# Shaping a minibinder for regulatory protein zeste

A tryptophan is the landmark of this site on regulatory protein zeste from Romanomermis culicivorax. It sits near the end of the target chain, beside a helix that presents a tyrosine, several aliphatic side chains and a pair of glutamates. The binder is a helical miniprotein of 94 residues. All structures here are predicted, and every outcome comes from comparing computed interfaces rather than from measurement.

Target: MSNFTTVEIYFLLECVEQKASSIENKRTDSVYAGAKKKTWKDIAEMFSSNPNCRARTEKQLEEKWKNL

Starting binder: MTLLEFIKSIAKSIKKITPSIFRLMAALFRVASEEIESAESPPSEEEKAAFKELLDLGERRAGEFSRRYDSPAIRQLKKAVREFRKAVEAALAQ

Modelled complex:
């Protein structure tokens, strides 16, 4: 997995802040699973749109968040 | 981004983060600890001041939240701030 730069780490954390209710939801039913999946797709699009960040998959971004 | 700029950015974020995302605060302190510990040079006097300011802020916010909330996320935040104190103390001793 490619290394995240400090800029990318900070941007990921800002994205998570913006989406916090969807990411930190403890419910596990299929409705909330779909919302969580959509949230990580949105964050991947934000990364692709930021010139200071490399494009990352939603899986890579979620895994980085979980390991922080 | 320099270490100084990064630490100042984290302090700004900690000042504005609401209680609903304590795990995010914990992550910010863990990343700050890693960056301080991985620095190749002793910290400048300006960097030392920024580390102390962020540590003081983190300890005050963790204390404030602990009086109002008790959750796994708050426990993670408290642990992250304790580890951050250790990183700062080691950096200051250089």
């Amino acid at each position: 997995m490619s290394n995240f730069t400090t800029v990318e780490i900070y941007f990921l954390l800002e994205c998570v802040e913006q989406k916090a209710s969807s990411i930190e939801n403890k419910r596990t039913d299929s409705v909330y699973a779909g919302a969580k999946k959509k949230t990580w797709k949105d964050i991947a699009e934000m990364f692709s749109s930021n010139p200071n960040c490399r494009a990352r998959t939603e899986k890579q971004l979620e895994e980085k968040w979980k390991n922080l | 981004m320099t270490l100084l700029e990064f630490i100042k950015s984290i302090a700004k974020s900690i000042k504005k983060i609401t209680p609903s995302i304590f795990r995010l605060m914990a992550a910010l302190f863990r990343v700050a600890s890693e960056e301080i510990e991985s620095a190749e040079s002793p910290p400048s006097e300006e960097e030392k001041a920024a580390f102390k300011e962020l540590l003081d802020l983190g300890e005050r916010r963790a204390g404030e939240f602990s009086r109002r909330y008790d959750s796994p996320a708050i426990r993670q935040l408290k642990k992250a701030v304790r580890e951050f104190r250790k990183a700062v103390e080691a950096a200051l001793a250089q």

At the start, the binder's second helix supplies most of the interface. Its Arg23, Leu24 and Ala27 gather around target Trp65, while its Ile21, Leu28 and Val31 meet target Ala20, Leu13 and Ile9, respectively. From the binder's first helix, Phe6 and Ser9 lean against target Tyr10. Every substitution is in the binder, and each variant is built on and compared with the current lead, the best design up to that point.

## Along the target's glutamates

With K16R+I21S, predicted affinity rises, and this variant becomes the current lead. Binder Lys16 has no lasting partner, whereas Arg16 forms a salt bridge with target Glu17. The smaller Ser21 gives up the binder's packing against target Ala20. Hydrogen bonds also appear from binder Arg23 to the backbone of target Leu68 and from binder Glu35 to target Thr6. The charge pair plausibly helps, but neither substitution is tested alone.

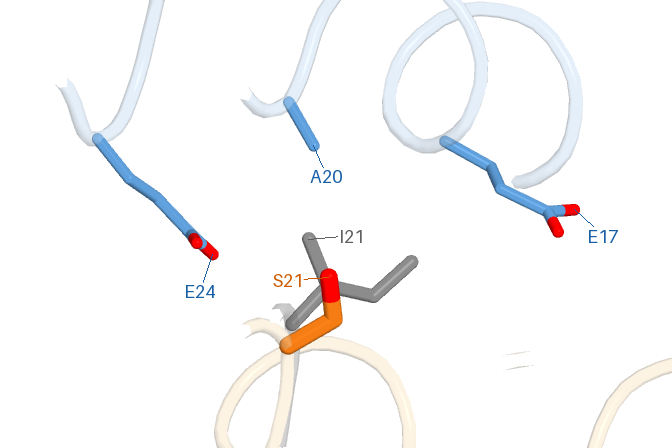
I21S near target Glu17, Ala20 and Glu24, with the old side chain in gray, the new one in orange and target residues in blue. Each close-up shows one of several predicted models, with close polar atoms joined by dashes; the description keeps to bonds found in a majority of the models.

I10F+R16N+L24T+A27I weakens the modelled interaction. Binder Asn16 cannot keep the salt bridge to target Glu17, although binder Thr24 and Ser21 now hydrogen-bond to that glutamate. Binder Ile27 reaches target Leu13, yet binder Arg23 and Arg30 lose their bonds to the backbone of target Lys66 and Leu68, respectively. The added contacts apparently do not repay those lost.

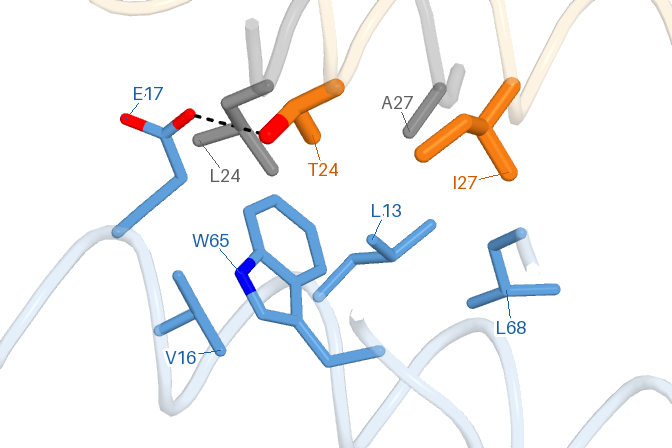
L24T and A27I among target Leu13, Val16, Glu17, Trp65 and Leu68.

Computed binding goes down with R16Q+S20Y. The binder's neutral Gln16 only brushes target Glu17, and its Tyr20, despite the large ring, engages target Glu24 no more than serine does. Losing the salt bridge is the likeliest cause, though a cost from the tyrosine cannot be excluded.

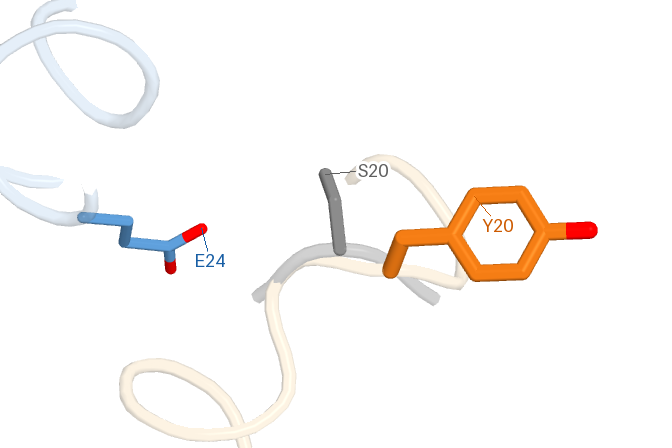
S20Y beside target Glu24.

## The middle of the site and its flanks

L24A is predicted to be damaging. Binder Leu24 lies against target Leu13, Glu17 and Trp65, spanning the gap between the long helix and the tryptophan. Alanine's methyl group hardly reaches that surface, and the bond from binder Glu35 to target Thr6 also disappears. This position seems to need a longer side chain.

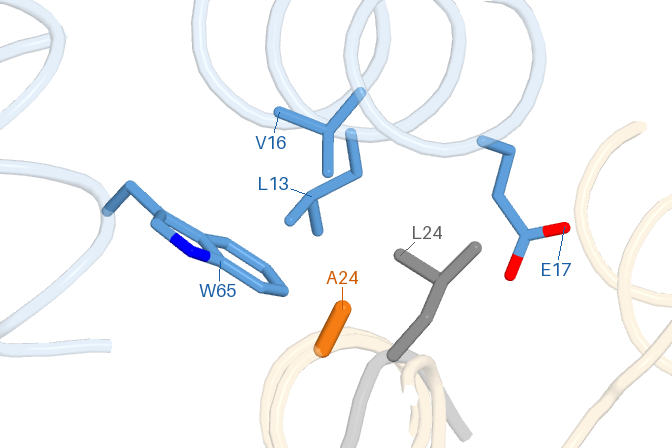
L24A facing target Leu13, Val16, Glu17 and Trp65.

For I10T+S21I+R30K+F65M, predicted affinity falls sharply. In the current lead, binder Arg30 bonds to the backbone of target Leu68, while the other substituted residues have little or no contact. The variant cannot be placed reliably on the target, so there are no new contacts to explain the drop.

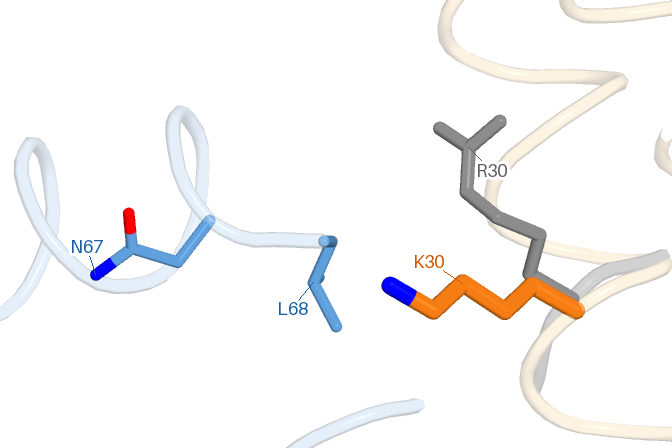
R30K with target Asn67 and Leu68.

L28K makes the modelled interaction much stronger and is carried forward. Like leucine, binder Lys28 rests on target Leu13, but it also forms a salt bridge with target Glu17. Lysine probably suits this boundary because its hydrocarbon stem covers the nonpolar residue while its charged tip reaches the acid. The binder also shifts: its Phe6 moves from target Thr6 to Leu13, its Ser13 trades a hydrogen bond with target Tyr10 for one with Glu17, and its Val31 gains contact with that tyrosine as its Ser9 lets go.

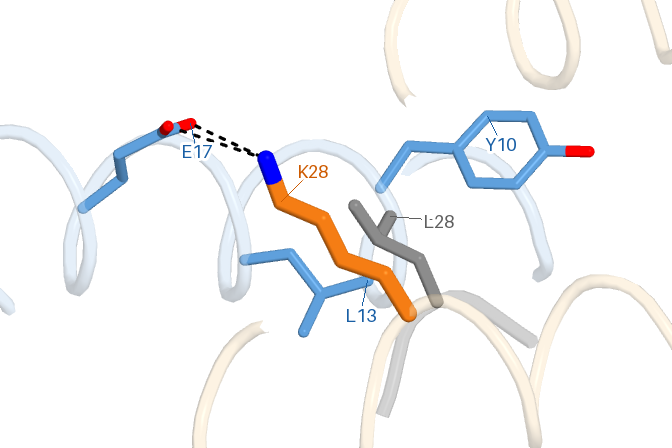
L28K alongside target Tyr10, Leu13 and Glu17.

## Target Tyr10, the chain end and the scaffold behind

M1L+L3V lowers predicted affinity. Binder residue 1 sits against target Tyr10 as either methionine or leucine, and binder residue 3 merely grazes that ring in both forms. The contacts do not explain the loss.

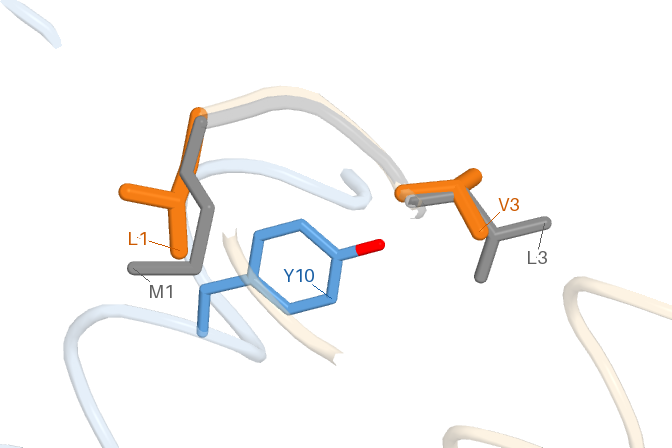
M1L and L3V near target Tyr10.

With A27N, computed binding goes down. Binder Asn27 keeps alanine's contacts with target Trp65 and Leu68, but binder Arg23, a helical turn away, loses its packing on the tryptophan and its hydrogen bonds to the backbone of both residues. The larger, polar side chain may crowd the arginine out of place.

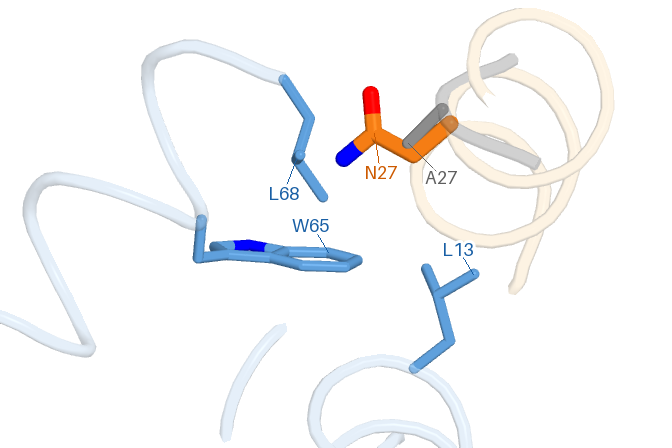
A27N with target Leu13, Trp65 and Leu68.

F84Y is predicted to be tolerated, with no real gain, and is not kept. This position in the binder's fourth helix makes no persistent contact with the target, with or without the added hydroxyl.

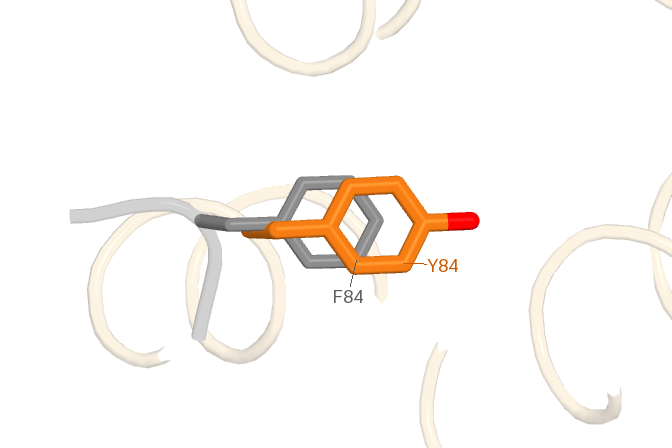
F84Y, with no target residue close enough to draw.

The modelled interaction gets far weaker with L3R+F6I+R23Y+R30D. Binder Arg23 and Arg30 donate hydrogen bonds to the backbone at the end of the target chain, and neither Tyr23 nor Asp30 holds any contact in their place. Aspartate in particular is a poor partner for carbonyl oxygens. Binder Ile6 also misses target Leu13, and the pose moves. A regained salt bridge from binder Arg16 to target Glu17 does not compensate. The missing arginines are likely culprits, though their share is not isolated.

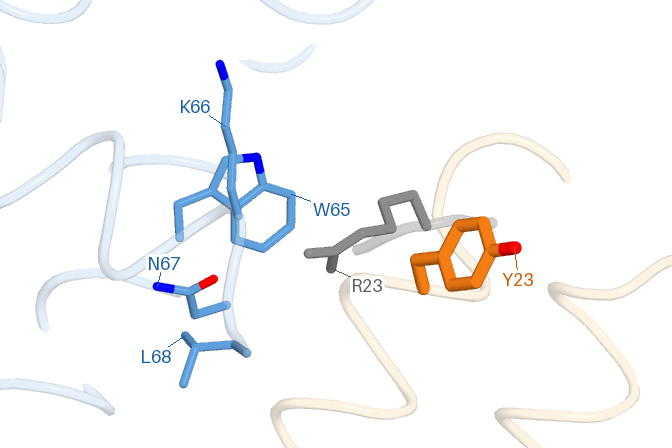
R23Y beside target Trp65, Lys66, Asn67 and Leu68.

F51M+E83A leaves predicted affinity about where it is, so the current lead stands. Both positions, in the binder's third and fourth helices, lie outside the interface. Binder Lys28 loses its packing against target Leu13 at no evident cost, which hints that its salt bridge matters more.

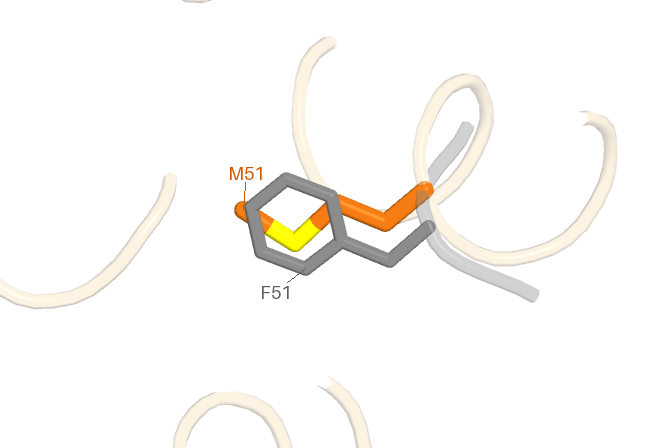
F51M, with no target residue within drawing range.

## Around target Trp65

L24N+S38K+F65M+A91G is predicted to be advantageous, and the whole set passes into the current lead. Binder Leu24 lies against target Val16, Glu17 and Trp65. Its replacement, Asn24, stays on the valine and hydrogen-bonds to target Trp65 and the backbone of target Leu13. An amide can both donate and accept, so it may fit a spot between an indole NH and a backbone carbonyl.

Binder Lys38 only skims target Thr6, binder Met65 and Gly91 have no stable contact, and binder Ala27 slips off target Trp65. Asn24 is thus the most plausible contributor, although no variant tests it alone.

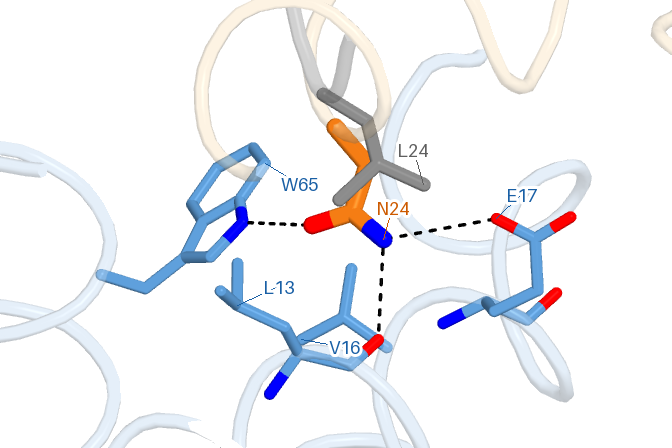
L24N among target Leu13, Val16, Glu17 and Trp65.

L3H+F6M+S21V+R23W sends computed binding steeply down. Binder Trp23 scarcely meets target Trp65 and makes none of arginine's bonds to the backbone of target Trp65, Lys66 and Leu68. Binder Met6 keeps target Tyr10 but loses Leu13, and new packing of binder Val21 against target Glu17 is not enough to offset this. As before, a large loss accompanies the joint replacement of binder Leu3, Phe6 and Arg23, so their effects remain entangled.

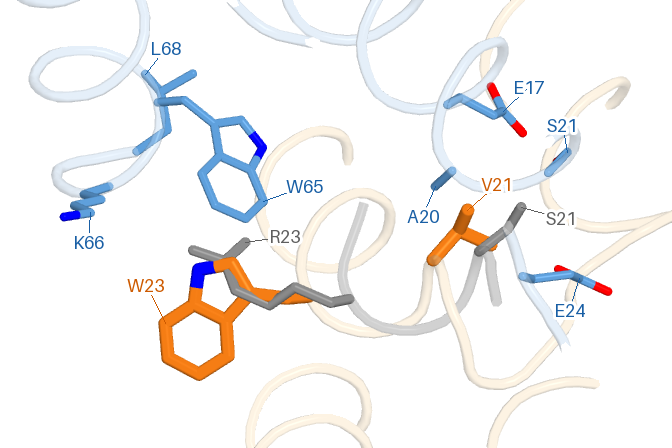
R23W and S21V with target residues including Glu17, Ala20, Glu24, Trp65 and Leu68.

## The rim and the supporting helices

Predicted affinity hardly moves with I10T+E34Q, which is not retained. Neither binder position holds onto the target before or after. Binder Arg23 loses its backbone bonds to target Trp65 and Leu68 but keeps the one to Lys66 and its packing on the tryptophan, so part of its network appears dispensable.

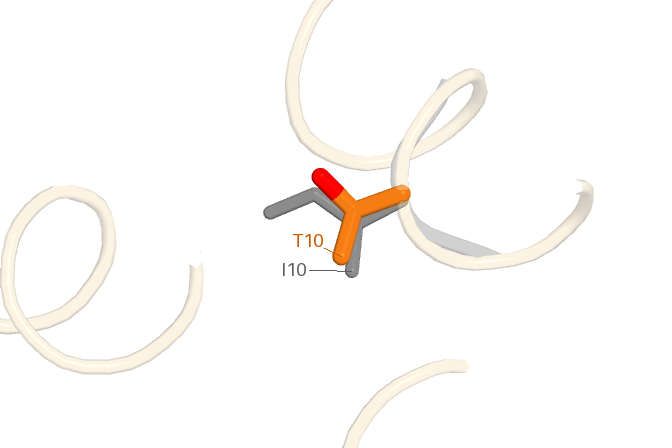
I10T, with no target residue near enough to show.

K52L+L57D is predicted to be tolerated and leaves the current lead in place. It makes the binder's third helix more negative, but at positions that do not engage the target.

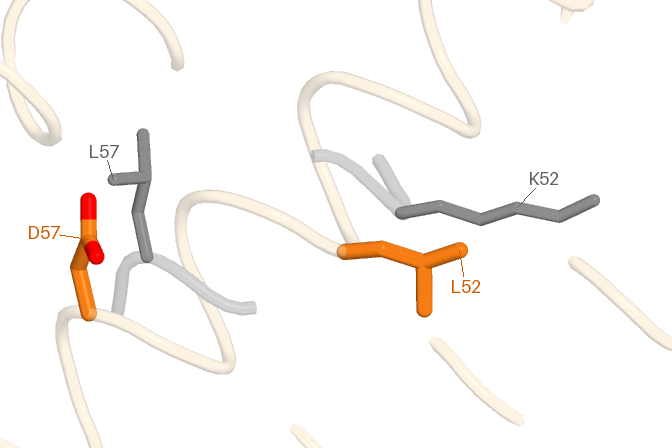
K52L and L57D, with no target residue in drawing range.

With M25V, the modelled interaction is essentially unchanged, and methionine stays. Although it directly follows binder Asn24, neither side chain settles against the target. Neighbours in a helix point about a hundred degrees apart and can have very different roles.

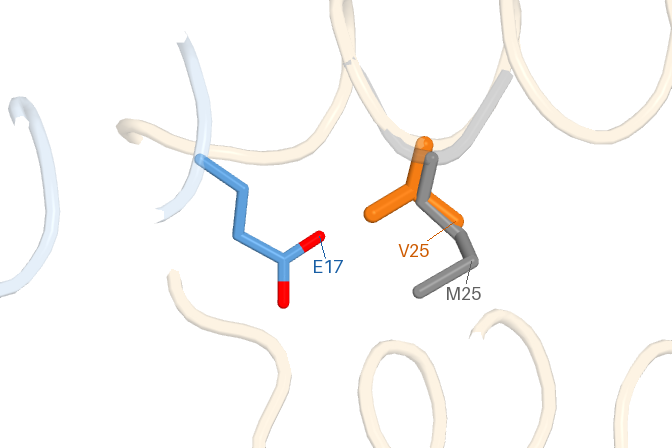
M25V and target Glu17.

I10T+R30K keeps computed binding level and is not adopted. Binder Thr10 again finds no partner. Binder Lys30 preserves arginine's hydrogen bond to the backbone of target Leu68 and also nestles against that residue, suggesting that either long, positive donor serves. Both substitutions belong to the earlier variant that could not be placed, so that result may stem from S21I, from the combination or from the different background.

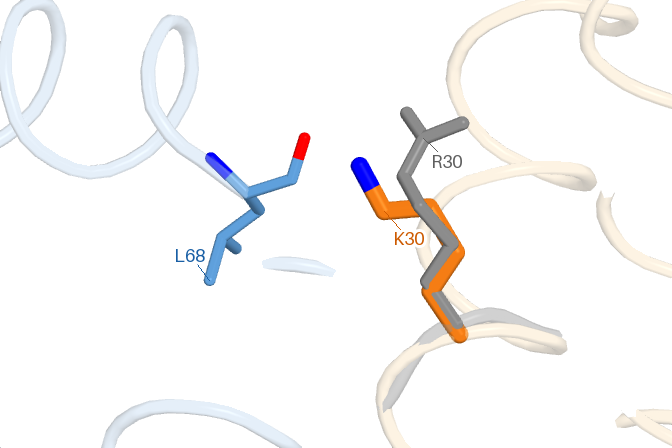
R30K next to target Leu68.

## Lysines on and off the interface

K28M causes predicted affinity to fall. Binder Met28 has a similar reach to lysine and still covers target Leu13, but it cannot form the salt bridge with target Glu17. The pose shifts, with binder Phe6 returning to target Thr6 and binder Val31 leaving target Tyr10 and Leu13. Since both leucine and methionine trail lysine here, the charge probably helps set the binder's position.

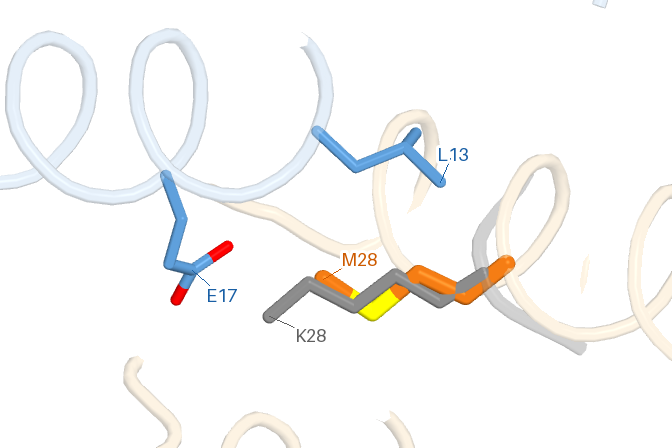
K28M with target Leu13 and Glu17.

K8R makes no appreciable difference to computed binding and is left out. It preserves the charge at a position in the binder's first helix where neither residue has a regular target partner.

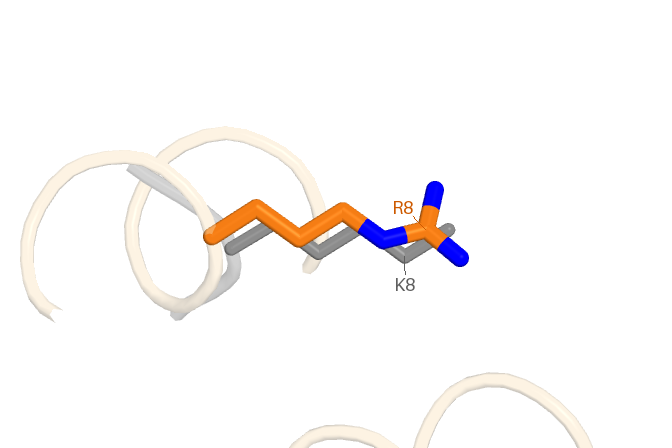
K8R, with no target residue close enough to appear.

## What this target asks of a binder

The best design overall carries K16R+I21S+L24N+L28K+S38K+F65M+A91G. Its modelled interaction is far stronger than that of the starting binder, and its interface is predicted with confidence.

Final binder: MTLLEFIKSIAKSIKRITPSSFRNMAAKFRVASEEIEKAESPPSEEEKAAFKELLDLGERRAGEMSRRYDSPAIRQLKKAVREFRKAVEAGLAQ

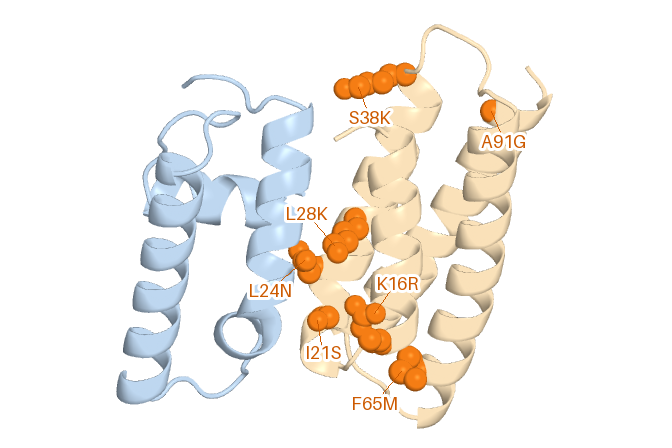
The whole final complex, with the target in pale blue, the binder in pale orange and side chains that differ from the start as orange spheres.

The predictions favor a helix that combines nonpolar packing with well-placed polar groups. The clearest case is lysine at binder position 28, which lies across target Leu13 and pairs with target Glu17. Binder Arg16 is retained, but its early bridge to that glutamate is not a steady part of the final interface. At binder position 24, leucine is favored over alanine, and the best design has an asparagine that links target Trp65 to the backbone of target Leu13.

At the end of the target chain, the predictions favor long, positive hydrogen-bond donors: arginine at binder position 23 and arginine or lysine at 30, with a small alanine at 27 between them. Around target Tyr10, the best design keeps the binder's nonpolar Met1, Phe6 and Val31, with its Glu35 alongside.

The changes to avoid, by these predictions, are removing the charge at binder position 28, trimming 24 to alanine, putting asparagine at 27, making the M1L+L3V pair, and replacing Phe6 and Arg23 together. Substitutions confined to positions away from the interface make little predicted difference.